# Fitting a nanobody to archaeal ribonuclease P protein component 2

A surface that mixes greasy and charged side chains asks two things of a binder: it must cover the hydrocarbon, and it must offer a partner to any charge it takes away from water. The site considered here, on archaeal ribonuclease P protein component 2, is such a surface. Its strands carry isoleucines, leucines and a glutamate, while the neighboring loops are rich in lysine and arginine.

Target sequence: MKKLPPALRKRKRYIAFEIIAIKKINSKDLIVAIRESLLSLFGDYFSADAEIWLEYFNGRQGILRCNHTALNKVKIALTLVGKVKDCKVIPLILGVSGTIKKCKRKYLRGVGNASSSNRI

Starting nanobody (VHH) sequence: EVQLQASGGGLVQAGGSLRLSCAASRSLYDFRSMGWYRQAPGKQRELVASIHILDITMYPDSVKGRFAISRDNAENTVYLQMNSLKPEDTAVYYCNTEDYGAEDFWGQGTQVTVSS

Backbone model:
């Protein structure tokens, strides 16, 4: 598919989040749990259409991408993840932005990347 | 540099209590979370309590209801209250802090020995 008209193109949103748990969480296990939550709440079609992608995750904090039309449902699905494999988790939404850069700068203080942790 | 000074360990009989303290050289607000780990001889280090900067606490089932983590931000100190101690709680206890970049800082251990 080449270019769609602007009104039909899906824009991305980036959800900064944190996972509170007794241990750091594996990123593959986390994205599986999020997809299962989406599926359970909203079905196969929406889950595929949301186009979620884990852009960044260090075991504690991360950035989840989705289509802008799916933002509210993806936030709900993420918030309702109660465990990842056998580990109890508490997900927290830290903020939402239209770019990864703004998402890291505003919401992932001290996490974005080691080279930008207040060093020039 | 982050320095963590753990204290309060000792010998106690089963059923007894101890309170561990961990004094940090920096403000506790610099850390995403703080916690206590333990390591018994021949075993891997395991978390026994954590406290998030938002005061959400977490415990493994092995200590839940018996151990309580808390903090005093004015004193830059994290505490572990250990009640109803059992011989299997015998270990070296380490305090830990984790910054927002997920970097861990460790104190030296304090020995806790629970006699039967």
């Amino acid at each position: 598919m080449k270019k769609l008209p602007p009104a039909l193109r899906k824009r991305k949103r980036y959800i900064a989040f944190e996972i509170i748990a007794i241990k750091k969480i594996n990123s593959k296990d986390l994205i599986v749990a999020i997809r299962e939550s989406l599926l359970s709440l909203f079905g196969d079609y929406f889950s595929a259409d949301a186009e979620i992608w884990l852009e960044y995750f260090n075991g504690r904090q991360g950035i989840l991408r989705c289509n802008h039309t799916a933002l509210n449902k993806v936030k709900i699905a993420l918030t309702l993840v109660g465990k990842v494999k056998d580990c109890k988790v508490i997900p927290l939404i830290l903020g939402v932005s239209g770019t990864i850069k703004k998402c890291k700068r505003k919401y992932l203080r001290g996490v974005g990347n080691a080279s930008s942790s207040n060093r020039i | 540099e982050v320095q963590l000074q753990a204290s309060g360990g000792g010998l106690v009989q089963a059923g007894g209590s101890l309170r561990l303290s961990c004094a940090a050289s920096r403000s506790l607000y610099d850390f995403r979370s703080m916690g206590w780990y333990r390591q018994a001889p021949g075993k891997q280090r395991e978390l026994v309590a954590s406290i998030h900067i938002l005061d959400i606490t977490m415990y493994p089932d092995s200590v839940k209801g018996r151990f309580a983590i808390s903090r005093d931000n004015a004193e830059n100190t994290v505490y572990l209250q250990m009640n109803s101690l059992k011989p299997e709680d015998t270990a070296v206890y380490y305090c830990n802090t984790e910054d927002y970049g997920a970097e861990d800082f460790w104190g030296q251990g304090t020995q806790v020995t629970v006699s039967s």

Every structure and binding verdict here comes from computation, and none from experiment. Numbering runs sequentially along each chain, without an antibody scheme. Each trial mutates the nanobody and is compared with the parent sequence, the best design up to that point.

## Trial 1: R to K at position 32, H to R at position 52

Binder R32, in CDR1, forms a salt bridge with target E18 and lies against the like-charged target R60. Binder H52, in CDR2, hydrogen-bonds to the same glutamate and packs against it and target I20.

The pair is predicted to impair binding severely, and the parent sequence stays. No reliable pose emerges. Both new residues could pair with an acid, so the site may need a particular geometry as well as positive charge, though neither mutation can be blamed alone.

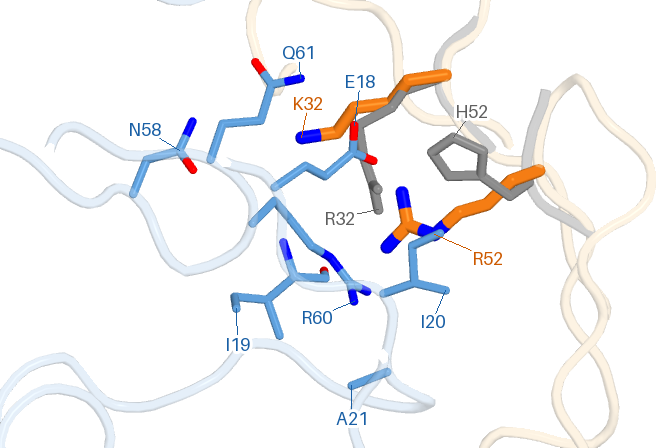
R to K at position 32 and H to R at position 52, overlaid on the parent pose near target E18, I20 and R60, with old side chains gray, new ones orange and target residues blue. These views use one predicted model apiece and draw its polar contacts as dashes; the text counts only contacts that most of the models share.

## Trial 2: E to R at position 98, G to W at position 101

In CDR3, E98 makes a salt bridge with target R60, while G101 only grazes target N58, G110 and V111.

The result is a large predicted loss, with no dependable placement of the binder. An arginine facing target R60 would turn attraction into repulsion, and tryptophan may not fit where glycine sits. Either could be responsible.

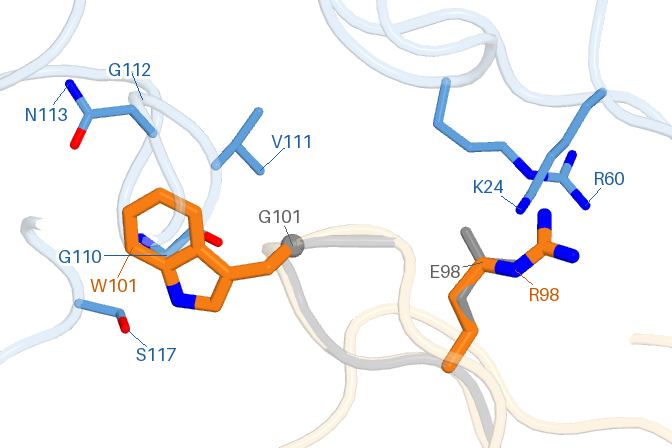
E to R at position 98 and G to W at position 101, overlaid on the parent pose near target R60, G110 and V111.

## Trial 3: L to M at position 54, Y to L at position 100

Binder L54, in CDR2, brushes target L92. Binder Y100, in CDR3, rests against target R109 and G110.

Together these mutations are expected to hurt badly, and the complex is too uncertain to inspect. Leucine may be poorly suited to the polar loop beside position 100, but its effect cannot be separated from the methionine's.

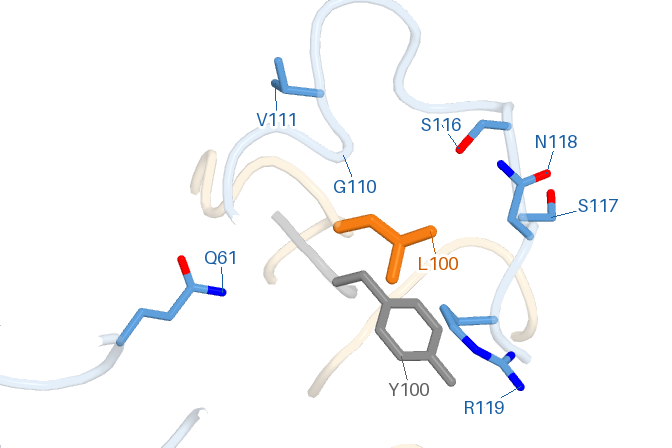
Y to L at position 100, with target Q61, G110 and V111.

## Trial 4: A to G at position 102

Binder A102 hydrogen-bonds to target K24 through its backbone.

Removing its methyl group is predicted to impair binding and leaves no trustworthy pose. Glycine can make the same backbone bond, so the likelier cost is a more flexible CDR3 that holds its shape less well.

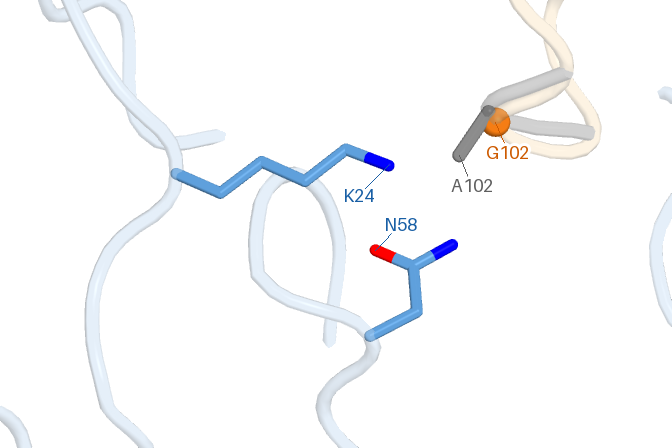
A to G at position 102, with target K24 and N58.

## Trial 5: R to N at position 32, I to P at position 56

Binder R32 supplies the salt bridge to target E18, and I56, in CDR2, packs against target I20.

A large predicted loss follows, without a credible binding arrangement. Asparagine lacks arginine's charge and reach, while proline restricts the backbone and removes its amide hydrogen. Both are plausible causes.

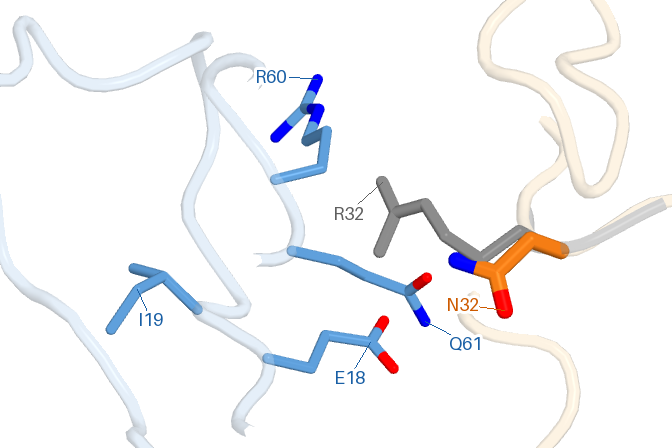
R to N at position 32, overlaid on the parent pose near target E18 and R60.

## Trial 6: E to R at position 98, A to S at position 102

Binder E98 pairs with target R60, and the backbone of A102 bonds to target K24.

This combination is predicted to impair binding greatly, and the pose is unresolved. The charge reversal is shared with trial 2, which makes repulsion from target R60 a reasonable suspect, although it is never tested alone.

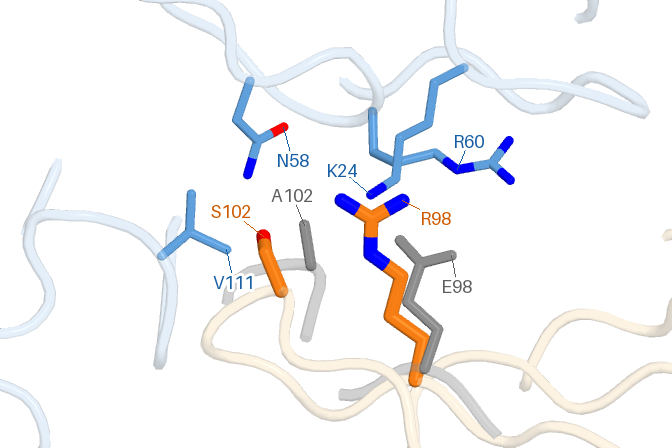
E to R at position 98 and A to S at position 102, overlaid on the parent pose near target K24 and R60.

## Trial 7: L to T at position 54

Binder L54 makes only glancing contact with target L92.

Threonine is expected to help, and this variant becomes the parent sequence. T54 lightly touches both target I20 and L92, too small a difference to explain the result. A compact, partly polar side chain may simply sit more comfortably at the rim of a hydrophobic patch.

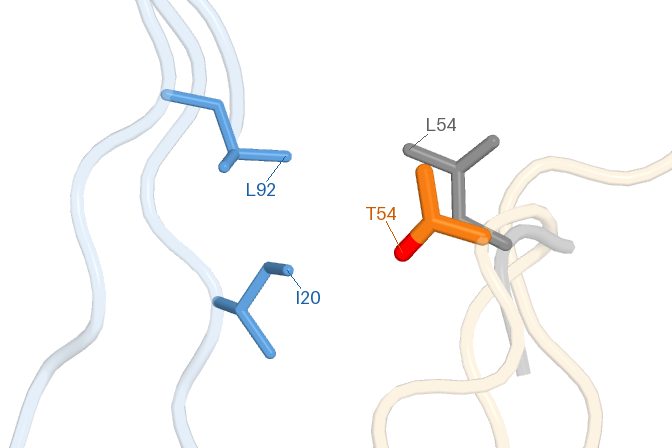
L to T at position 54, with target I20 and L92.

## Trial 8: D to A at position 30, G to A at position 101

Binder D30, in CDR1, grazes target R109. Binder G101 lies lightly against target N58, G110 and V111.

The two alanines bring a predicted loss, so the parent sequence carrying T54 stays. Neither keeps a consistent contact with the target. The cost could come from losing an acid near an arginine, or from denying CDR3 a backbone shape that glycine allows.

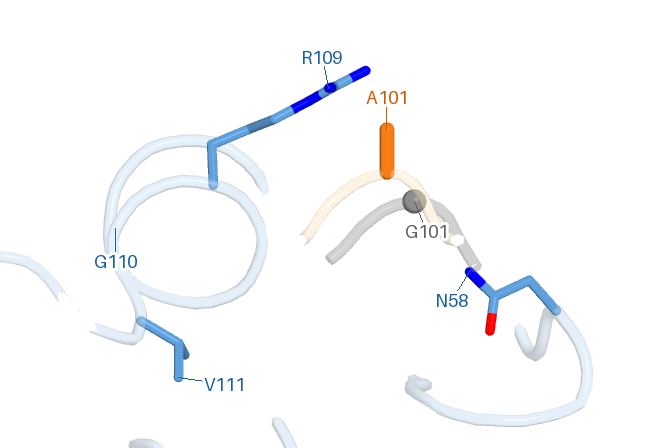
G to A at position 101, with target N58, G110 and V111.

## Trial 9: H to F at position 52

Binder H52 hydrogen-bonds to target E18 and packs against both it and target I20.

On its own, this mutation is expected to hurt severely, and no convincing pose remains. Phenylalanine keeps a flat ring but has no side-chain hydrogen-bond donor, so it probably crowds the glutamate without satisfying it. Together with trial 1, this suggests a need for a ring that is both compact and polar.

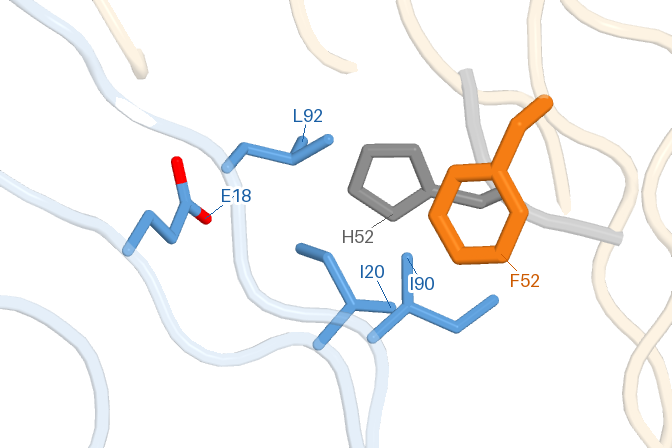
H to F at position 52, with target E18, I20, I90 and L92.

## Trial 10: Y to T at position 100

In the current parent sequence, Y100 packs against target R109 and makes a backbone hydrogen bond to target N58.

Predicted binding is essentially unchanged, and the mutation is not kept. The binder shifts, with T100 retaining the backbone bond and now packing against target Q61. Binder R32 loses its packing against target E18 and R60, but also escapes the latter's nearby positive charge. These effects may cancel, and the aromatic ring appears dispensable.

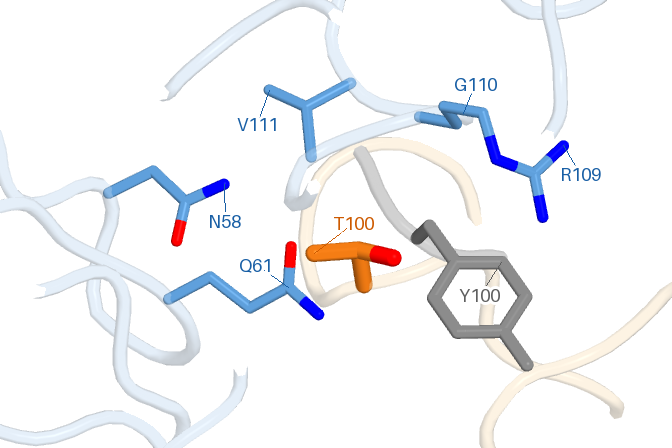
Y to T at position 100, with target N58, Q61 and R109.

## Trial 11: R to L at position 32, G to L at position 101

Binder R32 is the charged partner of target E18, while G101 skims target N58, G110 and V111.

The leucines produce a large predicted loss and no reliable complex. One removes a salt bridge and the other adds bulk to a closely approaching loop, so either might disrupt the fit.

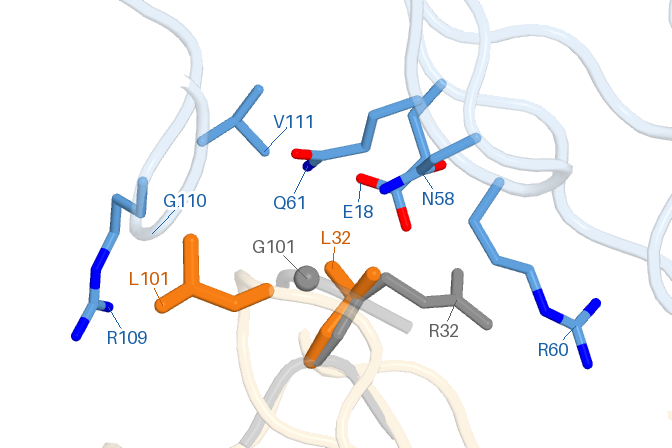
R to L at position 32 and G to L at position 101, overlaid on the parent pose near target E18, N58 and V111.

## Trial 12: D to Y at position 104

Binder D104, in CDR3, forms a salt bridge with target K24 in the starting design but only just reaches it in the current parent sequence.

Tyrosine is predicted to impair binding. It gains a hydrogen bond to target R60, yet binder E98 stops packing against that arginine and A102 loses its backbone bond to target K24. The new bond apparently does not repay the disturbance to its neighbors and the loss of an acid beside the lysine.

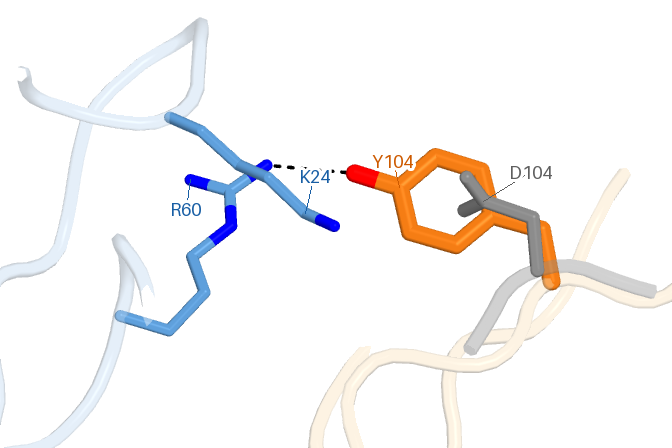
D to Y at position 104, with target K24 and R60.

## Trial 13: Y to L at position 29, R to Y at position 32

The backbone of binder Y29, in CDR1, hydrogen-bonds to target R109. Binder R32 pairs with target E18.

These mutations are expected to hurt greatly, leaving the binder's position uncertain. Lysine, asparagine, leucine and tyrosine at position 32 have now all accompanied large predicted losses. That points to the arginine, although each came with a second mutation.

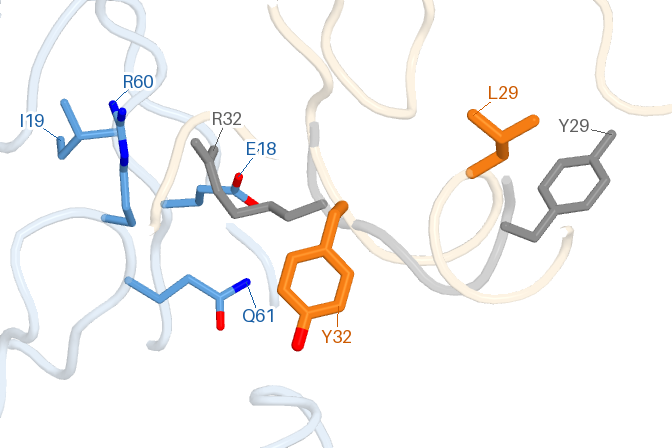
Y to L at position 29 and R to Y at position 32, overlaid on the parent pose near target E18 and R60.

## Trial 14: T to G at position 54

Binder T54 makes light contact with target I20 and L92.

Glycine gives a large predicted loss, with no dependable pose. Such faint contacts hardly account for it. Since threonine outperforms both leucine and glycine, a modest side chain may steady CDR2 without crowding it.

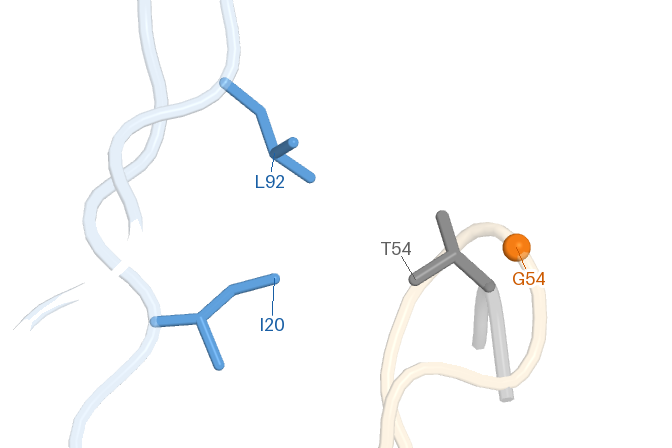
T to G at position 54, with target I20 and L92.

## Trial 15: Y to T at position 29, D to G at position 30

Both binder residues face target R109, Y29 through a backbone hydrogen bond and D30 through a passing contact.

The pair is predicted to be about neutral and is not carried forward. T29 merely brushes the arginine, and G30 has no lasting contact. This stretch of CDR1 seems tolerant, which shifts suspicion toward position 101 in trial 8 and position 32 in trial 13.

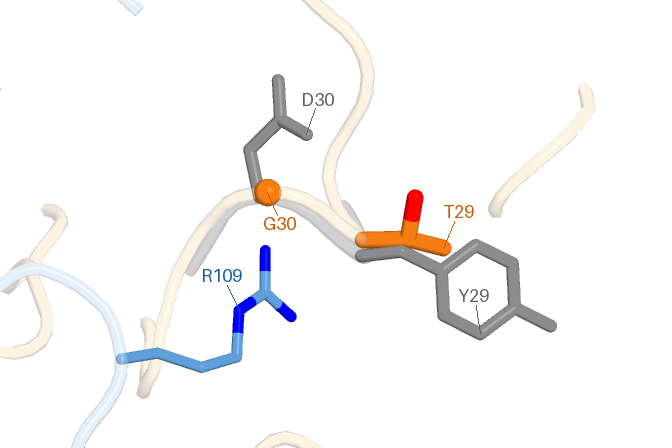
Y to T at position 29 and D to G at position 30, with target R109.

## Trial 16: Y to D at position 100

Binder Y100 lies against target R109, with its backbone bonded to target N58.

Aspartate is predicted to impair binding severely, and no credible pose is found. An acid might seem a natural match for the arginine, but it would follow binder E98 and D99 directly. Because neutral threonine is tolerated, the trouble may be the clustered charge or the cost of burying it.

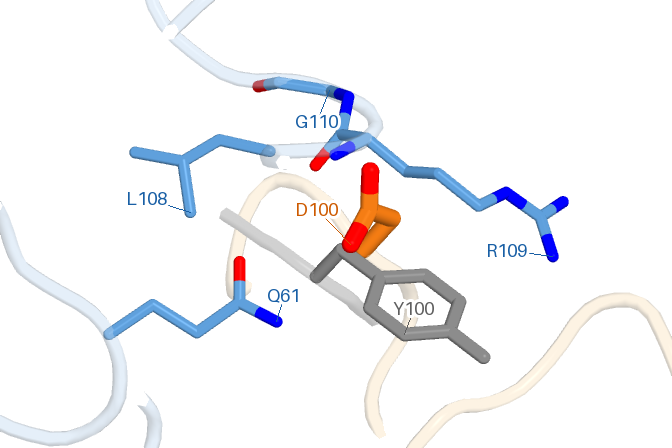
Y to D at position 100, overlaid on the parent pose near target Q61, L108 and R109.

## Trial 17: D to A at position 99, Y to N at position 100

Binder D99 has no consistent target contact. Its neighbor Y100 packs against target R109 and bonds to target N58 through the backbone.

This pair yields a predicted gain and joins T54 in the parent sequence. A99 likewise makes no regular contact, and N100 keeps the backbone bond. As the pose shifts, binder R32 moves away from target R60, while A102 loses its bond to target K24. Relieving that arginine repulsion or removing an unpaired acid could contribute, but neither mutation can be credited separately.

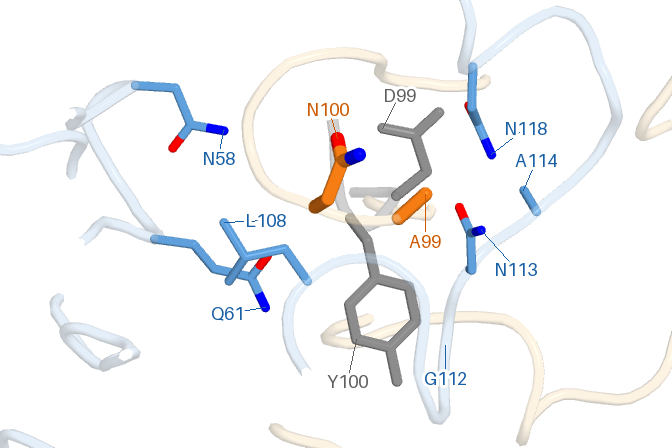
D to A at position 99 and Y to N at position 100, with target N58, Q61 and L108.

## Trial 18: Y to F at position 59, D to E at position 104

Binder Y59, in CDR2, grazes target I22. Binder D104 no longer holds any steady contact with the target.

The two mutations are predicted to improve binding, and both are kept. F59 still just touches target I22, whereas E104 forms a salt bridge with target K24. The pose shifts again, adding a backbone hydrogen bond from binder G101 to target Q61 and packing between binder A102 and target R60. Glutamate's extra methylene plausibly restores the reach to the lysine, though phenylalanine may also contribute.

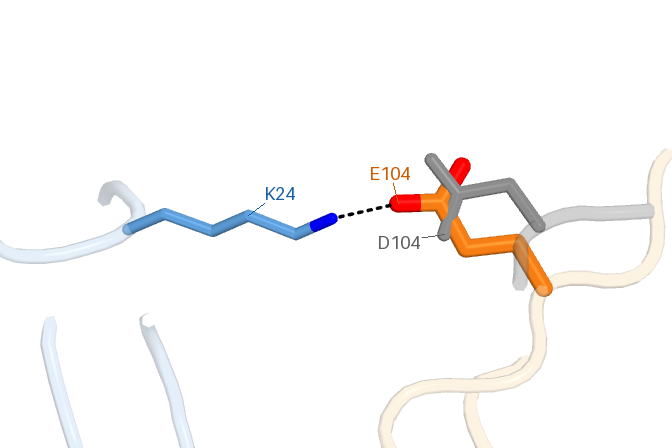
D to E at position 104, with target K24.

## What this target wants from a binder

The best design comes from trial 18 and carries T54, F59, A99, N100 and E104. Its predicted binding is far better than that of the starting design, with moderate confidence in the modelled interface.

Final sequence: EVQLQASGGGLVQAGGSLRLSCAASRSLYDFRSMGWYRQAPGKQRELVASIHITDITMFPDSVKGRFAISRDNAENTVYLQMNSLKPEDTAVYYCNTEANGAEEFWGQGTQVTVSS

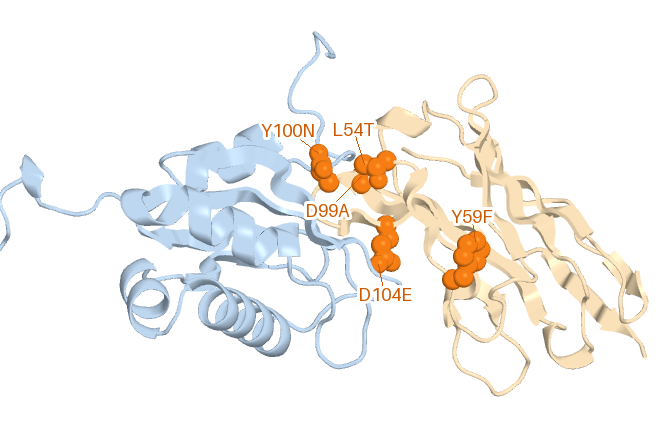
The whole final complex, with the target pale blue, the binder pale orange and side chains that differ from the start shown as orange spheres.

The predictions favor a hydrophobic core ringed by well-matched polar groups. Binder L47, I56 and M58 together cover target I20, A21, I22 and I90, although none is tested alone. Beside them, target E18 is served by arginine at binder position 32 and histidine at 52, with the histidine supported by a single-mutation test. Threonine is the preferred residue among those tried at 54.

In CDR3, the predictions favor glutamates at 98 and 104, facing target R60 and K24, with small, uncharged residues between them. In the final model, binder N100 hydrogen-bonds to target Q61 and the backbone of target R109, and the backbone of binder G101 bonds to target N58 and Q61. Binder A102 packs against target R60, while A99 and F105 rest on target V111.

The clearest things to avoid are phenylalanine at 52, glycine at 54 or 102, aspartate at 100 and tyrosine at 104. Paired mutations also warn against replacing R32, reversing the charge at 98 or enlarging G101. On this target, the predictions favor charges placed where they can reach a partner, rather than added bulk or a general excess of acid.